The target was a putative secreted protein from Edaphobacter aggregans.

Target sequence: MIELDEAAAGRPVTMQVGERVRITLPENRTTGYRWQVGGDCAGILAVEDDEAKPGSGVPGAGGERVWVFAAKAEGRCELRFESVRAWEKSSTGKTASFPVAVMKG

Starting nanobody, numbered sequentially along the chain: EVQLVESGGGLVQPGGSLRLSCAASGYDIRFSTNGWYRQAPGKGREFVAAIDNDGDTGYADSVKGRFTISRDNSKNTVYLQMNSLRAEDTAVYYCAASAFSNTNFNYWGQGTQVTVSS

Folding the sequences together gives this model.
Amino acid sequence: MIELDEAAAGRPVTMQVGERVRITLPENRTTGYRWQVGGDCAGILAVEDDEAKPGSGVPGAGGERVWVFAAKAEGRCELRFESVRAWEKSSTGKTASFPVAVMKG
Amino acid sequence: EVQLVESGGGLVQPGGSLRLSCAASGYDIRFSTNGWYRQAPGKGREFVAAIDNDGDTGYADSVKGRFTISRDNSKNTVYLQMNSLRAEDTAVYYCAASAFSNTNFNYWGQGTQVTVSS
Repeated sequence: MIELDEAAAGRPVTMQVGERVRITLPENRTTGYRWQVGGDCAGILAVEDDEAKPGSGVPGAGGERVWVFAAKAEGRCELRFESVRAWEKSSTGKTASFPVAVMKG
Repeated sequence: EVQLVESGGGLVQPGGSLRLSCAASGYDIRFSTNGWYRQAPGKGREFVAAIDNDGDTGYADSVKGRFTISRDNSKNTVYLQMNSLRAEDTAVYYCAASAFSNTNFNYWGQGTQVTVSS
């Protein structure tokens, strides 16, 4: 299991088919902002888990969002995360991108 | 491979109800955004409703208050309950899903016909 956080954004990640990566990003759900996951990794990576870990419950306190992606097929792609309000066009401008290369192993 | 299979369409009178189902396979609907679009003859594809990975919903203004999107995660199935149907709701209804939790839908079903006519 490869472990990545916000500090690892922008750095290429090399995986083999069958490997998994866990990505943890800060998310304060009390603000209404949620990470959207985009990019061009469809067919190369699949989501296996997606969990919101709320903060302490204090208003304004941070929490985390955790994803697990599995490498399904050889290829190159980029996972792009953007913090937006659900169903609105509002964005914080916060992004995190992870270039991924999946090898057959 | 991702597959989306719609069912539950048919002929219904104005004011009637239908419930559409979308059986998903090849991915887990809990981790995706799932939605419904419709296309009437000679028109472009129109957004109807969506439910995101957190369970939050959005609706087109034209269906708000009449249609309800829902999901059953244990059956990997998305539903559209359509009440108070009007002739203007006549269309092919498509189930859609994103590869990830966003509003860029990558996968589409074959569609199911809904016809509202007296």

All structures and binding effects described here were predicted by computation, and none was measured.

The first candidate changed the binder's Ala99 to Phe and Asn102 to His, both in CDR3. With these mutations, predicted binding weakened greatly. Ala99 had rested against the target's Ala42, and Asn102 against its Gln36 and Val37, with a hydrogen bond to the Val37 backbone. No reliable pose emerged, so crowding by the new rings was only a possible cause.

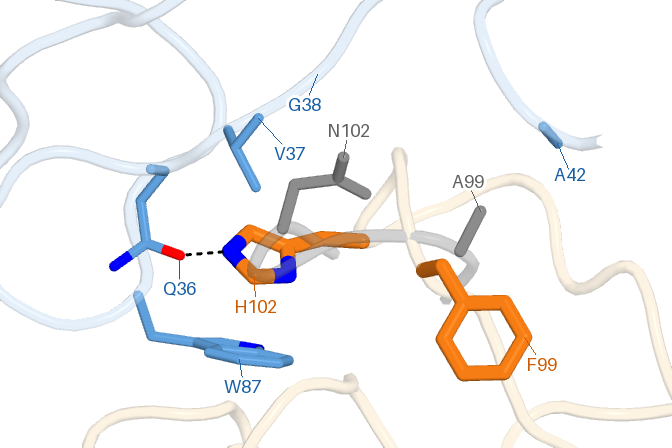
Ala99 to Phe and Asn102 to His near target Gln36, Val37 and Ala42, with old side chains gray, new ones orange and target residues blue. The close-ups each come from a single predicted structure, whose polar contacts are dashed; only those that persist from model to model count as bonds in the text.

In the starting binder, Asp54 to Ala with Ser101 to Tyr reduced predicted binding. Asp54, in CDR2, had formed salt bridges with the target's Arg29, Arg34 and Arg65, which alanine could not replace. Ser101, in CDR3, had paired backbone to backbone with target Val37. The candidate could not be placed with confidence, and either mutation might have been responsible.

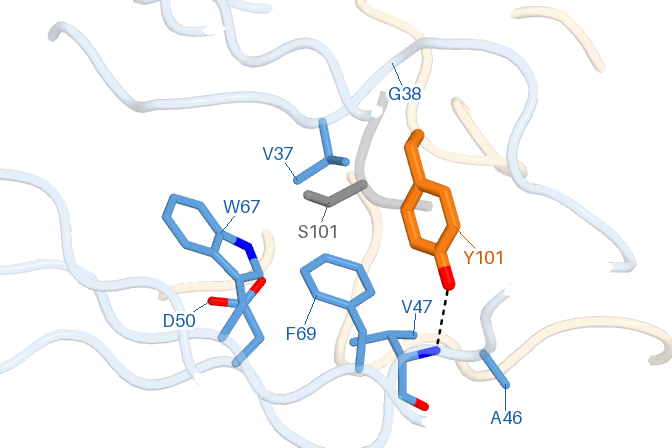
Ser101 to Tyr, shown with target Val37, Val47, Trp67 and Phe69.

Once Gly58 to Lys and Asn106 to Ala were in the sequence, predicted affinity was higher. Gly58, in CDR2, had only grazed the target's Trp87, whereas lysine packed against it, plausibly through the hydrocarbon part of its side chain. Position 106, in CDR3, had no lasting contact in either form, although an indirect contribution remained possible. The binder's Asn102 also shifted from target Gln36 to Gly38 and lost a hydrogen bond to Val37. This candidate became the working design.

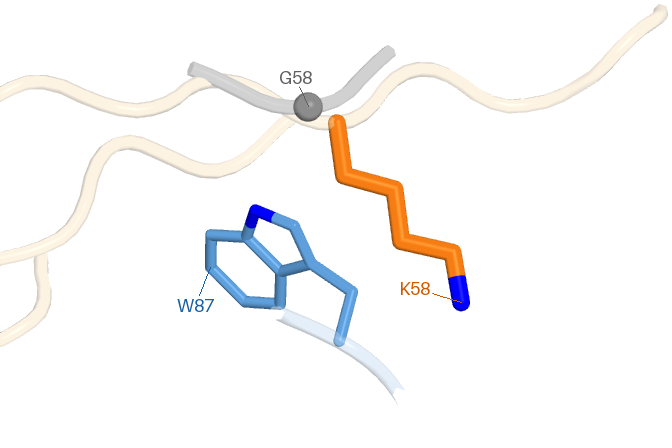
Gly58 to Lys beside target Trp87.

The expectation for Asp52 to Glu with Ser101 to Leu was much weaker binding. Asp52, in CDR2, had lain against target Trp87, and Ser101 had hydrogen-bonded to the backbone of target Val37. Both replacements were larger, and leucine lacked a hydroxyl, but without a dependable pose the cause stayed open.

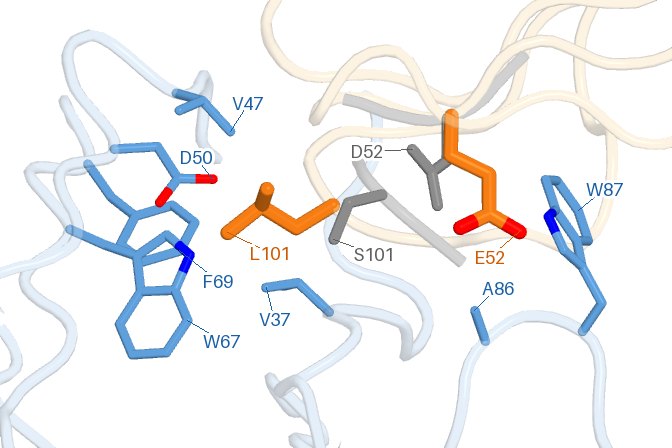
Asp52 to Glu and Ser101 to Leu overlaid on the earlier pose, with target Val37, Val47 and Trp87.

Computed affinity following Asn102 to Ser and Thr103 to Arg turned out about the same. Serine kept the backbone pairing with target Val37 but gave up packing against Val37 and Gly38. Arginine preserved threonine's contact with target Trp87 and added a hydrogen bond to the Glu88 backbone. Loss and gain may have cancelled, and neither mutation was kept.

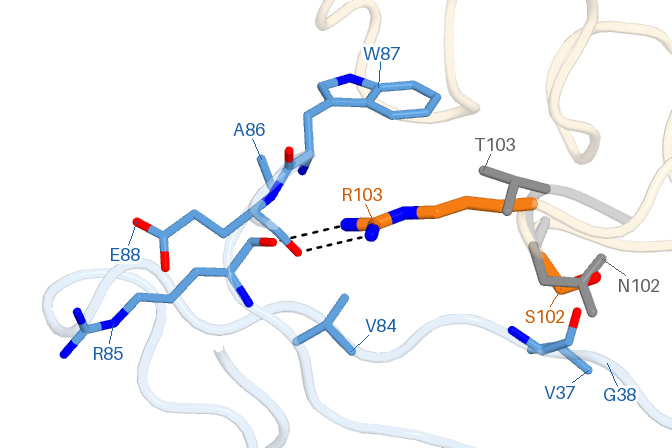
Asn102 to Ser and Thr103 to Arg, with target Val37, Gly38, Trp87 and Glu88.

With Phe31 to Tyr and Asn102 to Arg in place, the binder was predicted to outperform the working design. Tyr31, in CDR1, covered the same target strand as phenylalanine, from Val47 to Asp50. Arg102 kept asparagine's contacts and added packing against target Gln36, a salt bridge with Glu82 and hydrogen bonds to the backbones of Glu88 and Lys89. A long, positively charged side chain appeared well suited to these oxygen atoms.

Elsewhere, the binder's Asn53 and Ser101 gained hydrogen bonds to target Gln36, while its Phe100 and Thr103 lost packing against target Leu79 and Trp87, respectively. Both mutations were carried forward.

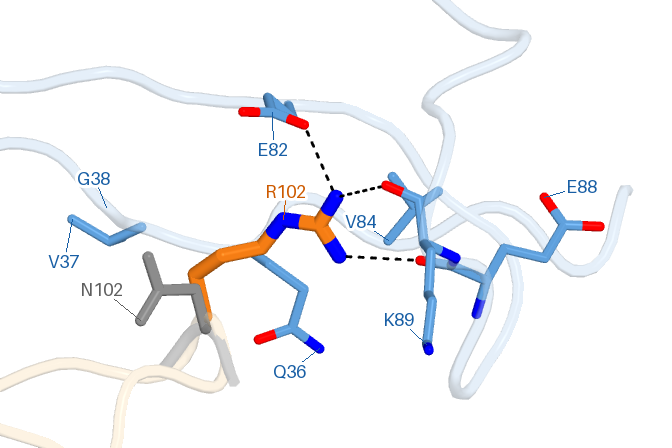
Asn102 to Arg among target Gln36, Glu82, Glu88 and Lys89.

With Lys58 to Phe and Ser101 to Thr, modelled binding weakened sharply. Lys58 had leaned on target Trp87, and Ser101 had hydrogen-bonded to target Gln36 and Val37. No trustworthy pose was found, and this candidate alone could not separate the two effects.

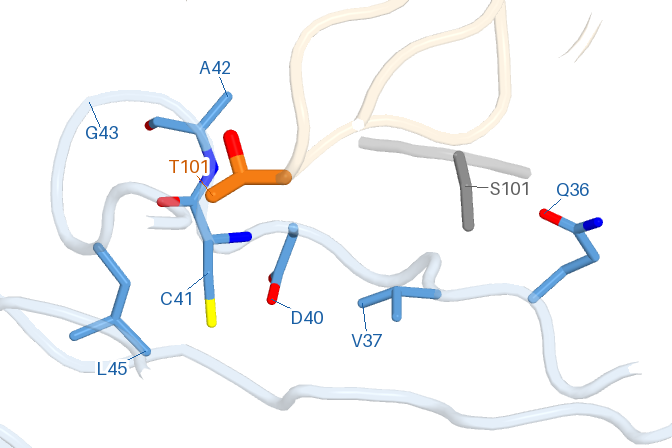
Ser101 to Thr overlaid on the earlier pose, near target Gln36, Val37 and Ala42.

In the same working design, Asn53 to Asp with Arg102 to Tyr greatly reduced predicted binding. Asn53, in CDR2, had hydrogen-bonded to target Gln36 and Asp50, so aspartate may have set two negative charges together. Tyrosine, for its part, could not reproduce arginine's salt bridge with target Glu82. Both explanations rested on the old contacts, since the new pose was uncertain.

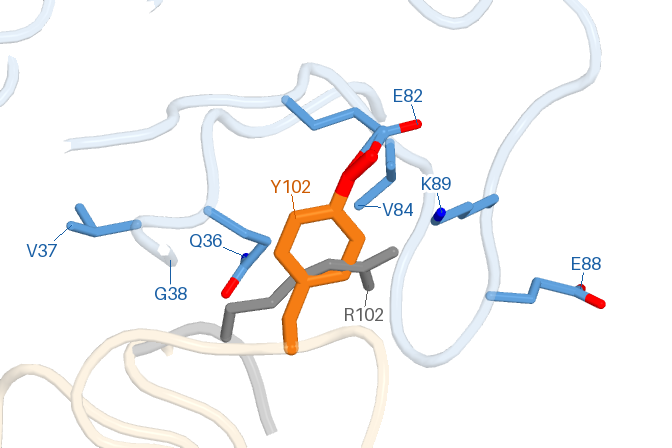
Arg102 to Tyr, with target Gln36, Glu82, Glu88 and Lys89.

Once Asn53 to Leu and Phe100 to Gly were introduced, expected affinity was far lower. Phe100, in CDR3, had occupied a hydrophobic patch formed by the target's Val37, Cys41, Ala42, Leu45, Val47 and Phe69. Glycine offered no side chain to bury there, and leucine lacked the hydrogen-bonding amide of Asn53. Either loss could have explained why no convincing complex emerged.

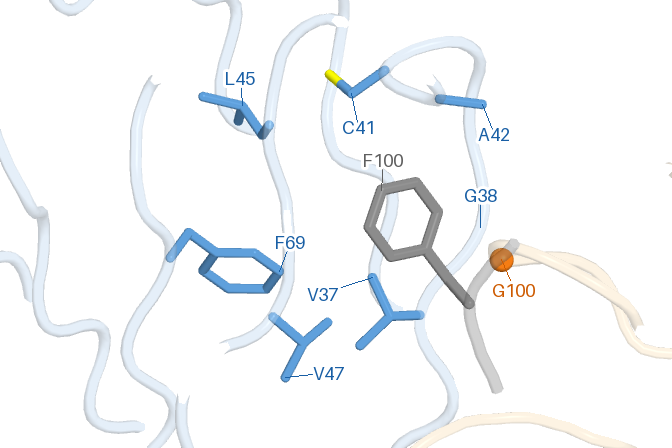
Phe100 to Gly overlaid on the earlier pose, with target Val37, Leu45, Val47 and Phe69.

The prediction for Ser101 to Thr alone was much weaker binding. Threonine retained the hydrogen bond to target Gln36 and the backbone pairing with Val37, but lost serine's additional bond to the Val37 backbone. Among other shifts, the binder's Thr33 lost contact with target Trp87, and its Asn53 lost the bond to target Gln36. The site seemed too tight for an extra methyl group, which could also have accounted for the earlier result alongside Lys58 to Phe.

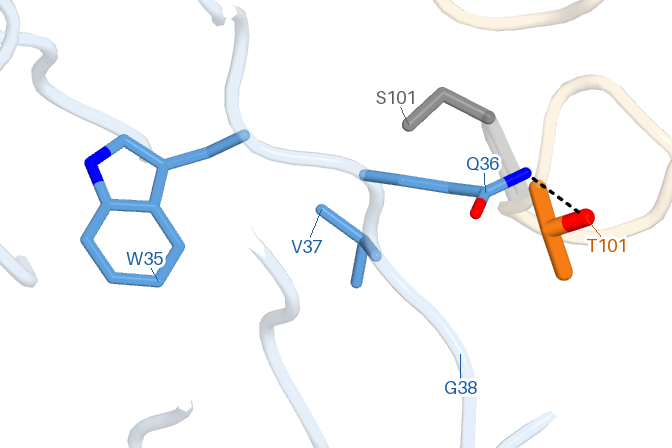
Ser101 to Thr beside target Trp35, Gln36, Val37 and Gly38.

Predicted affinity following Ile29 to Val and Tyr31 to Phe, both in CDR1, turned out lower. Neither residue at position 29 touched the target consistently, and both rings at 31 lay along target Val47 to Asp50. The contacts did not explain the decline.

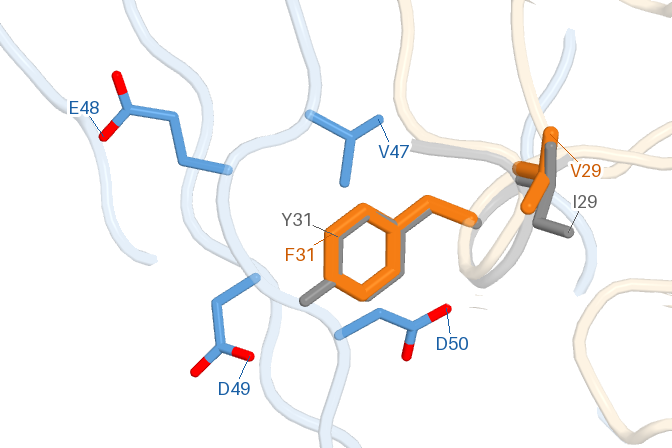
Ile29 to Val and Tyr31 to Phe, with target Val47, Glu48, Asp49 and Asp50.

With Thr103 to Tyr in place, the binder surpassed the working design in predicted binding. Threonine had by now only brushed target Trp87. Tyrosine packed against both Trp87 and Gln36 of the target, and hydrogen-bonded to Gln36 and the Trp87 backbone. A broad ring with a polar tip apparently bridged a gap that threonine could not span. The mutation was kept.

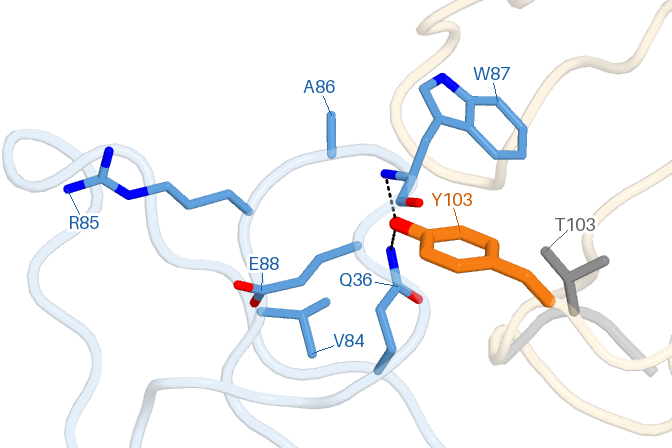
Thr103 to Tyr, with target Gln36, Ala86 and Trp87.

With Thr57 to Val and Lys58 to Phe, computed binding fell steeply. Phe58 packed against target Ala86 as well as Trp87, but position 57 lost its backbone hydrogen bond to Trp87. The binder's Thr33 and Asp52 also left that tryptophan, while its Phe47 came into contact. The rearrangement suggested a poorer fit around CDR2, despite new contacts that included a salt bridge from binder Asp54 to target Arg65.

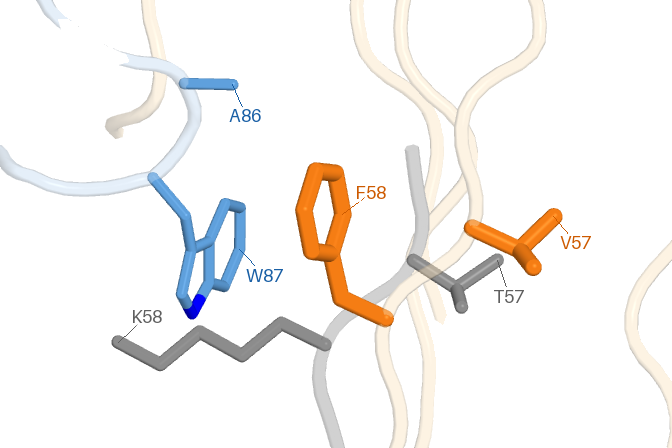
Thr57 to Val and Lys58 to Phe beside target Ala86 and Trp87.

In the working design, Tyr31 to Arg severely reduced predicted binding. Tyrosine had lain across target Val47, Glu48, Asp49 and Asp50, whereas the arginine candidate had no well-defined pose. Although acidic, this strand seemed to favor an aromatic ring over a flexible side chain of opposite charge.

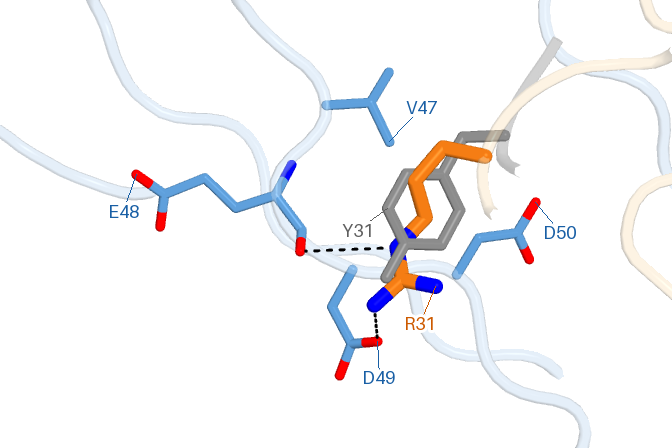
Tyr31 to Arg, with target Val47, Glu48, Asp49 and Asp50.

Once Ala50 to Thr was in the sequence, modelled affinity was much lower. The methyl group of Ala50, in CDR2, had sat against target Trp87. A branched side chain probably took up room that the tryptophan needed, although there was no reliable pose to confirm this.

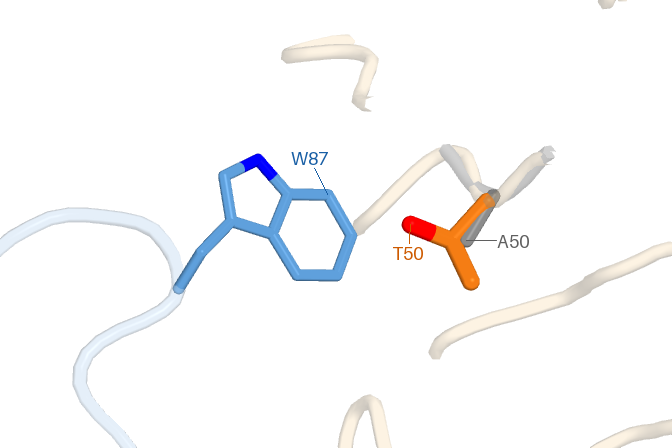
Ala50 to Thr overlaid on the earlier pose, beside target Trp87.

Tyr103 to Gly was expected to weaken binding. Glycine made no stable contact, giving up tyrosine's packing and hydrogen bonds with target Gln36 and Trp87. This agreed with the earlier comparison against threonine, suggesting that the position benefited from a side chain large enough to reach both residues.

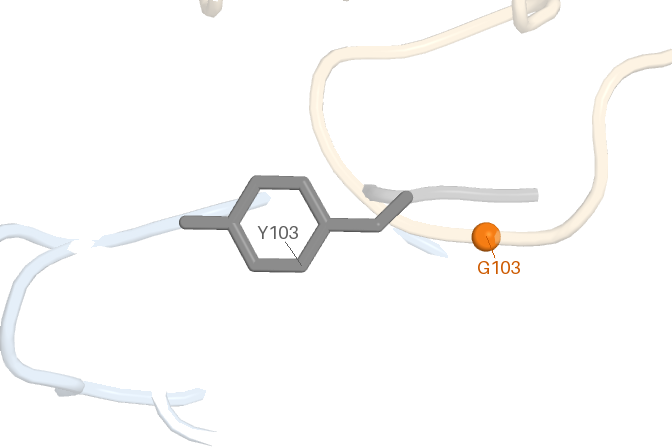
Tyr103 to Gly, with the old binder overlaid on the new pose and no target residue near enough to draw.

The best design overall combined Phe31 to Tyr, Gly58 to Lys, Asn102 to Arg, Thr103 to Tyr and Asn106 to Ala. It was predicted to bind far better than the starting nanobody, and its interface was modelled with confidence.

Final sequence: EVQLVESGGGLVQPGGSLRLSCAASGYDIRYSTNGWYRQAPGKGREFVAAIDNDGDTKYADSVKGRFTISRDNSKNTVYLQMNSLRAEDTAVYYCAASAFSRYNFAYWGQGTQVTVSS

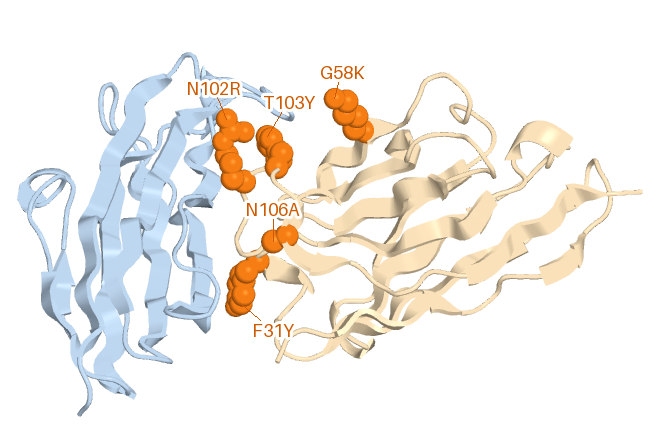
The final complex, with the target pale blue, the binder pale orange and side chains that differ from the start as orange spheres.

Against this target, the predictions favored a CDR3 whose backbone paired with target Val37 and whose Phe100 covered the neighboring hydrophobic patch. The preferred loop continued with a small serine at 101, an arginine at 102 reaching target Glu82, and a tyrosine at 103 spanning target Gln36 and Trp87. Around that tryptophan, the best binder placed Thr33, a small Ala50, Asp52, the backbone of Thr57 and Lys58. It also kept a neutral amide at 53, an acid at 54 facing target Arg29 and Arg34, and an aromatic ring at 31. Single mutations supported the choices at binder positions 31, 50, 101 and 103, while the rest were inferred from paired mutations or contacts alone.

The predictions argued most directly against threonine at binder positions 50 and 101, arginine at 31 and glycine at 103. Paired mutations also cast doubt on phenylalanine at 58 or 99 and on removing the ring at 100. Added bulk appeared to help where it reached unused target surface, and to hurt where a small residue already fitted closely.